# Side-chain changes in a minibinder against a Methylobacterium DUF6894 protein

The target is a DUF6894 domain-containing protein from Methylobacterium: MPRFYFDIHDEEWNRDTTGHEFSNLDDAIAQAKRTLPAMALDHLPQNGDHHTVTVLVTDEDGRPVYTATLSFNGLLLGR

The starting binder has 82 residues: SNMLDVLQAIKDIIVAINKGDYLLAKSIAMGALAILVDDKGMSKEEAYDYIIDRLREYGEKNKDSYVLLMVHVLEYLKRRSR

Folding the sequences together gives this model.
């Protein structure tokens, strides 16, 4: 089974040095999509009004094959 | 006992992952974390490690890449909680 690496970027890179085997790229993409909200939503109360979390999926040859980003941008209304 | 509740929560995390529901898995993990911290007196880091270690043991034994991906997610959340 092909191996994929899931690097997470917020303010810094959190590298996946282990990797994970999935049936194909479509399965790895599905897992990136399903895990990203779990990582991004945890930071909302603590990171103020602006934060971004990116997942970068890399194959076993070191080639980037997929990326997705969630961003939260709050704005206090009124003056 | 509260420890039996945590052991059941770990099983429920695995079930949620098998359904592809990583948000639910994370929510259950945070509930188990709270029990370990509030009721068992663990530090937050110790509680993360307990859950991570149980899930890693299962994922490695069963060669379950989905569970091991959840371990990677929890390790990230642990680092951000410091």
């Amino acid at each position: 089974m092909p191996r994929f690496y899931f690097d997470i970027h917020d303010e810094e890179w959190n590298r996946d040095t282990t990797g994970h085997e999935f049936s194909n790229l479509d399965d790895a993409i599905a897992q990136a999509k399903r895990t990203l909200p779990a990582m991004a939503l945890d930071h909302l109360p603590q990171n103020g009004d602006h934060h971004t979390v990116t997942v970068l999926v890399t194959d076993e040859d070191g080639r980037p094959v997929y990326t997705a980003t969630l961003s939260f941008n709050g704005l206090l209304l009124g003056r | 006992s509260n420890m039996l509740d945590v052991l059941q929560a770990i099983k429920d995390i695995i079930v949620a992952i098998n359904k592809g529901d990583y948000l639910l898995a994370k929510s259950i993990a945070m509930g188990a974390l709270a029990i370990l911290v509030d009721d068992k007196g663990m530090s937050k880091e110790e509680a993360y490690d307990y859950i991570i270690d149980r899930l890693r043991e299962y994922g490695e034994k069963n060669k379950d890449s989905y569970v091991l991906l959840m371990v990677h997610v929890l390790e990230y959340l642990k680092r951000r909680s410091r």

The site combines a helical face of the target, running from Asp27 to His43, with strand and loop residues between Phe6 and Phe22. Binder helix 2 meets the helical face through Tyr22, Leu23 and Lys26, while helix 4 spans both parts, from Ser65 to Arg80. All structures and shifts in binding described here are computed, not measured. Each mutant is compared with its parent, the best design so far, and every change is made in the binder.

1. Tyr22→Trp is expected to reduce affinity sharply. In the parent, this helix 2 tyrosine lies against target Arg34 and Thr35. The mutant cannot be placed reliably on the target, so it is only an inference that the larger indole fails to fit. Tyr22 stays.

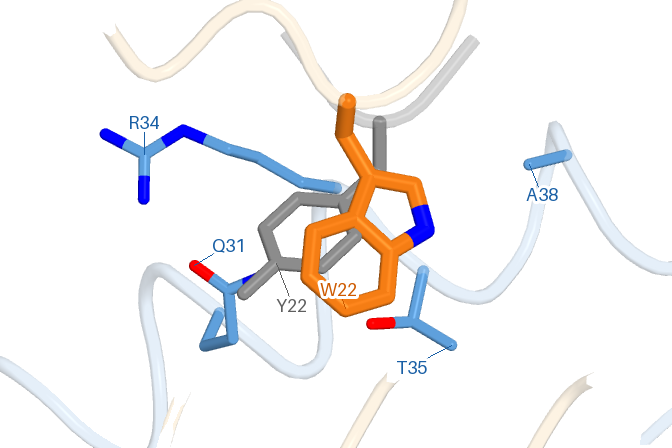
Tyr22→Trp, with the old side chain in gray, the new one in orange and target Gln31, Arg34, Thr35 and Ala38 in blue. Dashes in these pictures mark polar contacts in a single prediction; the text counts only contacts that most of the models share.

2. For Lys26→Arg the predicted effect is positive. From helix 2, lysine touches target Ala38 and forms a salt bridge with Asp42. Arginine does both, and also reaches Leu41 and hydrogen-bonds to the Ala38 backbone, additions that plausibly reflect its length and extra donors. Elsewhere, binder Arg80 gains a hydrogen bond to target His43. This mutant becomes the parent.

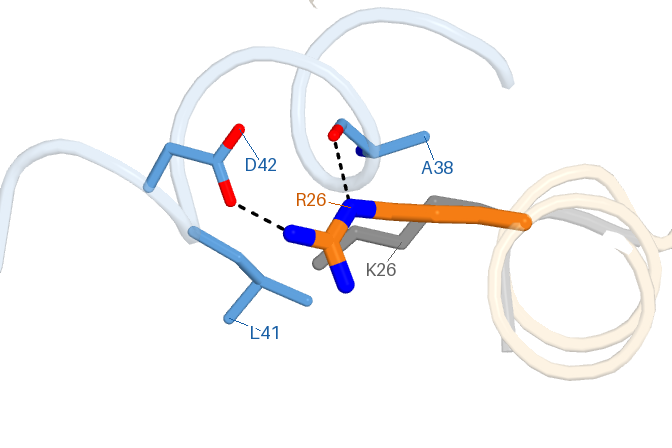
Lys26→Arg beside target Ala38, Leu41 and Asp42.

3. His72→Arg leaves predicted affinity about where it was. On helix 4, arginine keeps the hydrogen bond to the backbone of target Phe6 and adds bonds to Asn14. However, it gives up contact with target Ile8, and binder Tyr76 no longer touches Asn14. Gains and losses may cancel, and the change is not kept.

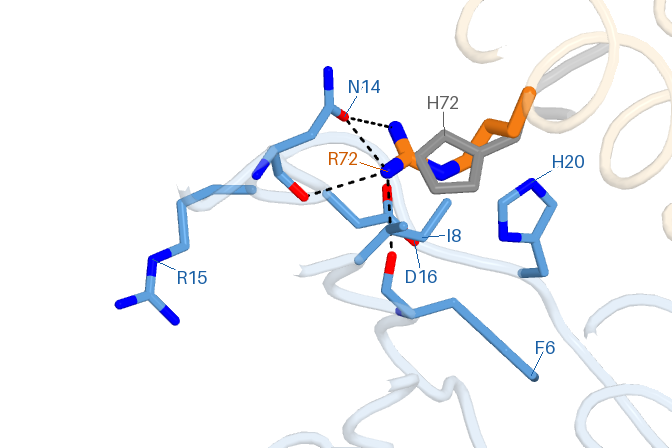
His72→Arg with target Phe6, Ile8, Asn14, Asp16 and His20.

4. Met42→Tyr is predicted to be essentially neutral. This binder loop position makes no lasting contact with the target with either side chain. Binder Leu77 picks up a contact with target Met39, to no evident benefit, and the parent stands.

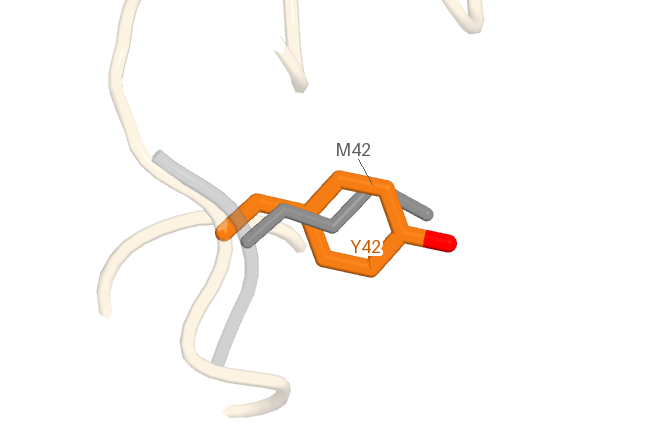
Met42→Tyr, with no target residue near enough to be drawn.

5. Arg80→Tyr has a negative predicted effect. The arginine, near the end of helix 4, forms salt bridges with target Asp10 and Glu11. Tyrosine still hydrogen-bonds to target His43 and now touches Asp42, but a neutral ring probably cannot replace the charge pairing with that acidic loop. Arg80 is retained.

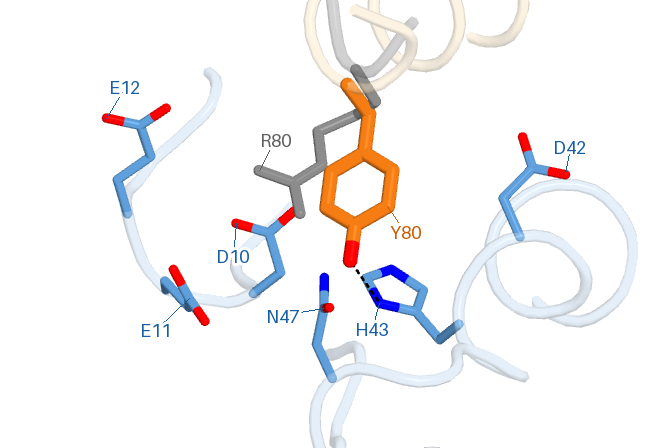
Arg80→Tyr among target Asp10, Glu11, Asp42 and His43.

6. With Arg26→His, affinity is expected to fall. Histidine still rests against target Ala38 and Leu41, but the backbone bond is gone and the Asp42 salt bridge becomes a hydrogen bond. A shorter, mostly neutral side chain seems a poorer partner for this carboxylate. Binder His72 also loses target Ile8, and binder Arg80 its bond to His43. Arg26 stays.

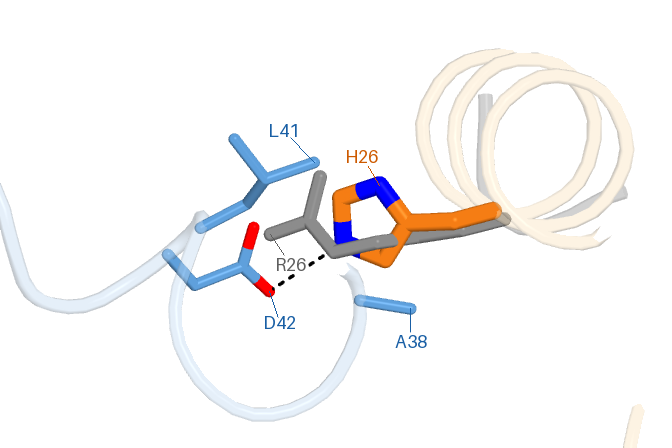
Arg26→His beside target Ala38, Leu41 and Asp42.

7. Tyr76→Phe is expected to reduce affinity. This helix 4 ring still nestles among target Ile8, Asp10, Asn14 and Met39, but without the hydroxyl it cannot hydrogen-bond to Asp10 or His43. Binder Arg80 also loses its salt bridge to target Glu11, suggesting that the hydroxyl helps organize a polar network. The parent keeps its tyrosine.

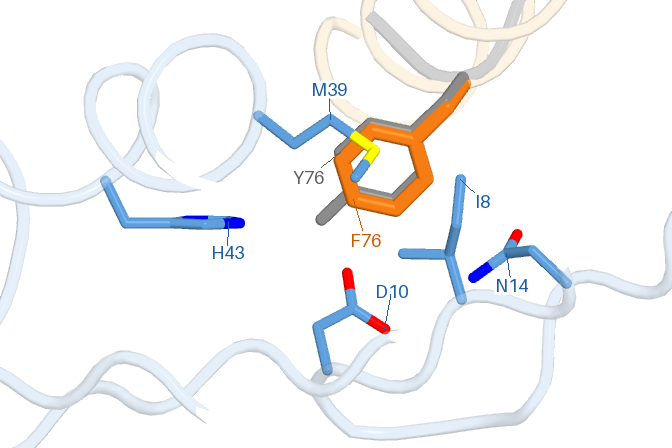
Tyr76→Phe with target Ile8, Asp10, Asn14, Met39 and His43.

8. His72→Gln is expected to enhance affinity. Glutamine preserves the bond to the target's Phe6 backbone and the contact with Asp16. It loses Ile8, but hydrogen-bonds to His20, which histidine only touched, so the flexible amide may suit this polar edge better. Binder Leu77 also gains contact with target Asp42. Gln72 is carried forward.

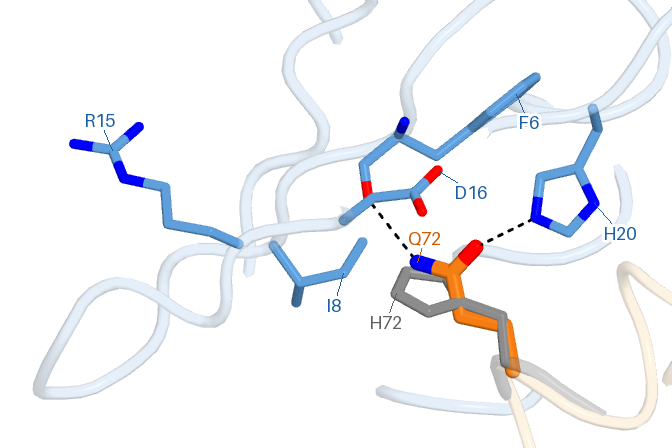
His72→Gln with target Phe6, Ile8, Asp16 and His20.

9. For Leu69→Tyr the predicted effect is negative. Leucine projects from helix 4 between target Phe6, His20, Gln31 and Thr35. Tyrosine keeps these neighbors, adds Phe22 and hydrogen-bonds to Thr35, so the contacts do not explain the result. Crowding or the cost of burying a hydroxyl might. Leu69 remains.

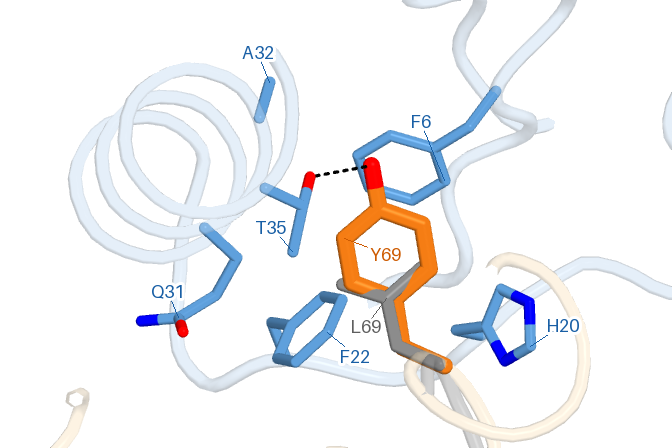
Leu69→Tyr among target Phe6, His20, Phe22, Gln31 and Thr35.

10. Tyr66→Phe brings a large drop in predicted affinity. Early in helix 4, the tyrosine lies against target Phe22, Asp27 and Gln31 and hydrogen-bonds to Asp27. Phenylalanine keeps Phe22 and Gln31 but loses Asp27 altogether. That probably contributes, though it may not account for so large a drop. The change is discarded.

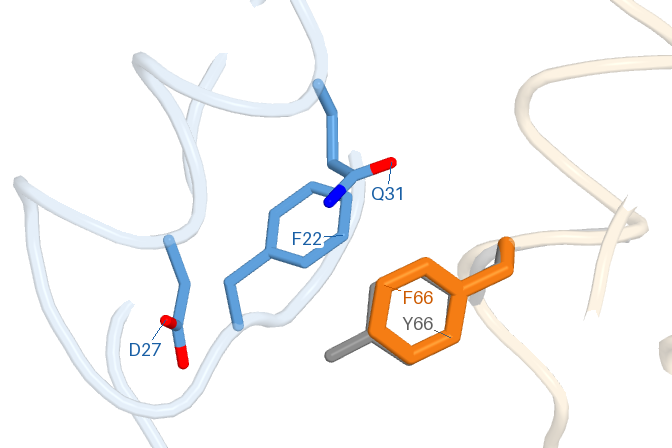
Tyr66→Phe beside target Phe22, Asp27 and Gln31.

11. The predicted effect of Val73→Gln is strongly negative. Valine sits in the middle of helix 4's binding face, against target Thr35 and Met39. No trustworthy arrangement emerges for the mutant complex, but a longer, polar side chain is plausibly hard to accommodate in this largely nonpolar spot. Val73 stays.

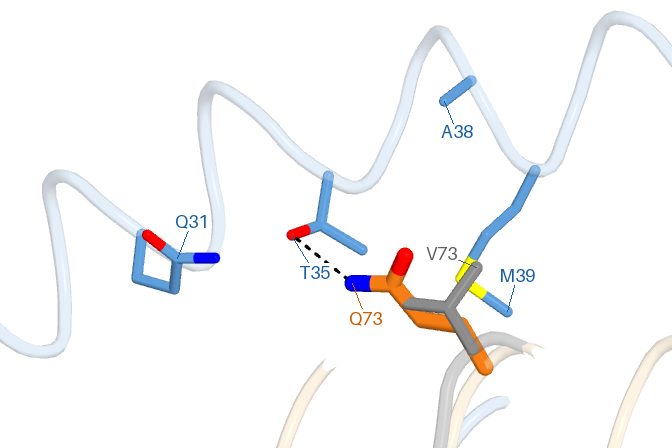
Val73→Gln with target Gln31, Thr35, Ala38 and Met39.

12. Tyr66→Glu is expected to reduce affinity greatly. Glutamate hydrogen-bonds to target Gln31, as binder Tyr22 now does, but contact with target Phe22 and Asp27 disappears. Besides removing the ring, the change puts a negative charge near Asp27, where repulsion is likely. The parent is unchanged.

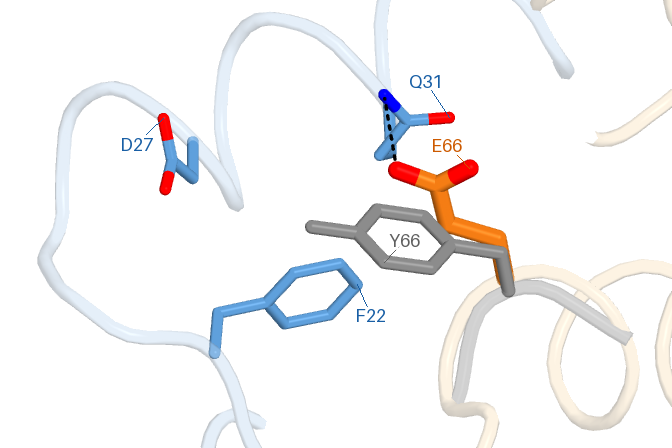
Tyr66→Glu beside target Phe22, Asp27 and Gln31.

13. Met30→Lys has a positive predicted effect. The methionine on helix 2 has no persistent partner on the target, whereas lysine forms a salt bridge with target Asp42, already paired with binder Arg26. The gain probably comes from turning an idle position into a complementary charge. This mutant is the new parent.

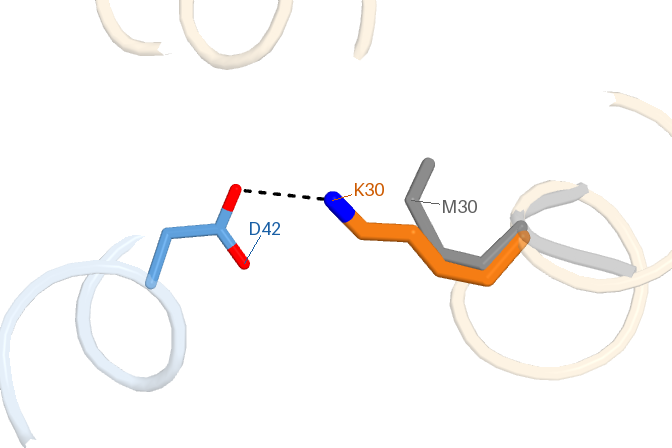
Met30→Lys with target Asp42.

14. Arg26→Lys makes little difference to predicted affinity. Lysine keeps the salt bridge to target Asp42 but loses Leu41 and the Ala38 backbone bond, and binder Arg80 loses its bond to target His43. Arginine's advantage in mutant 2 may matter less now that Lys30 also engages Asp42, although the contacts do not settle this. Arg26 is retained.

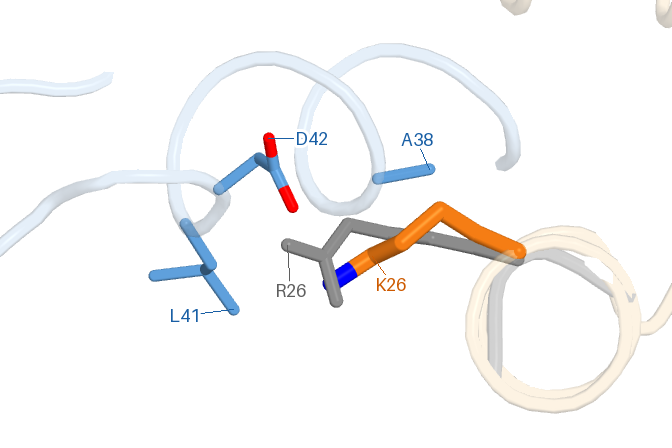
Arg26→Lys beside target Ala38, Leu41 and Asp42.

15. With Tyr22→Asn, affinity is expected to decline. The smaller side chain reaches target Arg34 but not Thr35. Binder Leu69 loses Thr35 too, and binder Arg79 loses a hydrogen bond to target Asn14, so the tyrosine may help seat the wider interface. Tyr22 stays.

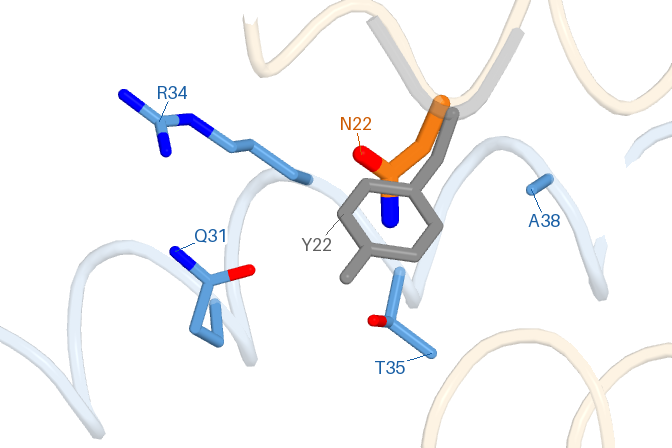
Tyr22→Asn with target Gln31, Arg34, Thr35 and Ala38.

16. Tyr66→Ala is expected to reduce affinity. Alanine only grazes target Phe22 and loses Asp27 and Gln31, while binder Tyr22 gains a hydrogen bond to Gln31. Every replacement at position 66 forfeits the Asp27 bond, a plausible shared cause, but the contacts do not explain why alanine costs less than phenylalanine. Tyr66 is kept.

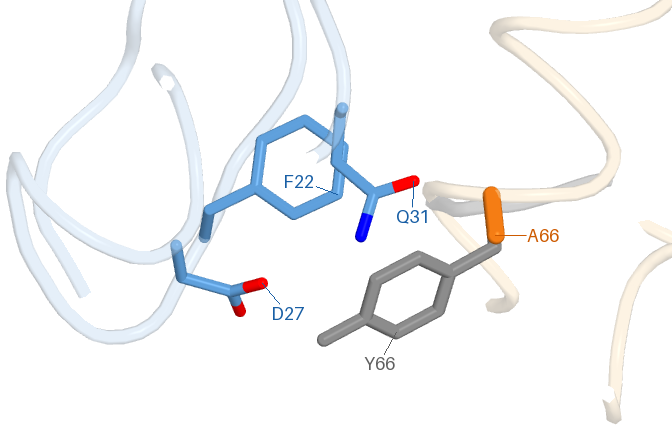
Tyr66→Ala beside target Phe22, Asp27 and Gln31.

The best design overall carries Lys26→Arg + Met30→Lys + His72→Gln, has a confidently modelled interface and is predicted to bind far better than the starting binder: SNMLDVLQAIKDIIVAINKGDYLLARSIAKGALAILVDDKGMSKEEAYDYIIDRLREYGEKNKDSYVLLMVQVLEYLKRRSR

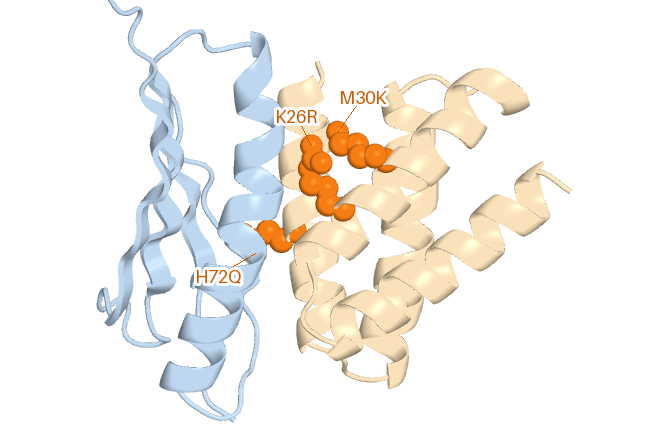
The final complex, with the target in pale blue, the binder in pale orange and the side chains that differ from the start as orange spheres.

On binder helix 2, the predictions favor positive charge facing target Asp42: lysine at 30 and arginine at 26, where lysine serves about as well in the final background and histidine fares worse than arginine. Position 22 prefers tyrosine over target Arg34 and Thr35 to either the larger tryptophan or the smaller asparagine.

On helix 4, they favor compact hydrophobic residues at the center, Leu69 and Val73, flanked by Tyr66 and Tyr76, whose hydroxyls bond to target aspartates. Glutamine at 72 links the target's Phe6 backbone with His20, and arginine at 80 pairs with its Asp10 and Glu11. The predictions argue against removing either hydroxyl, placing an acid near target Asp27, giving up the charge at 80, or putting larger polar side chains at 69 and 73, even where a model shows added contacts.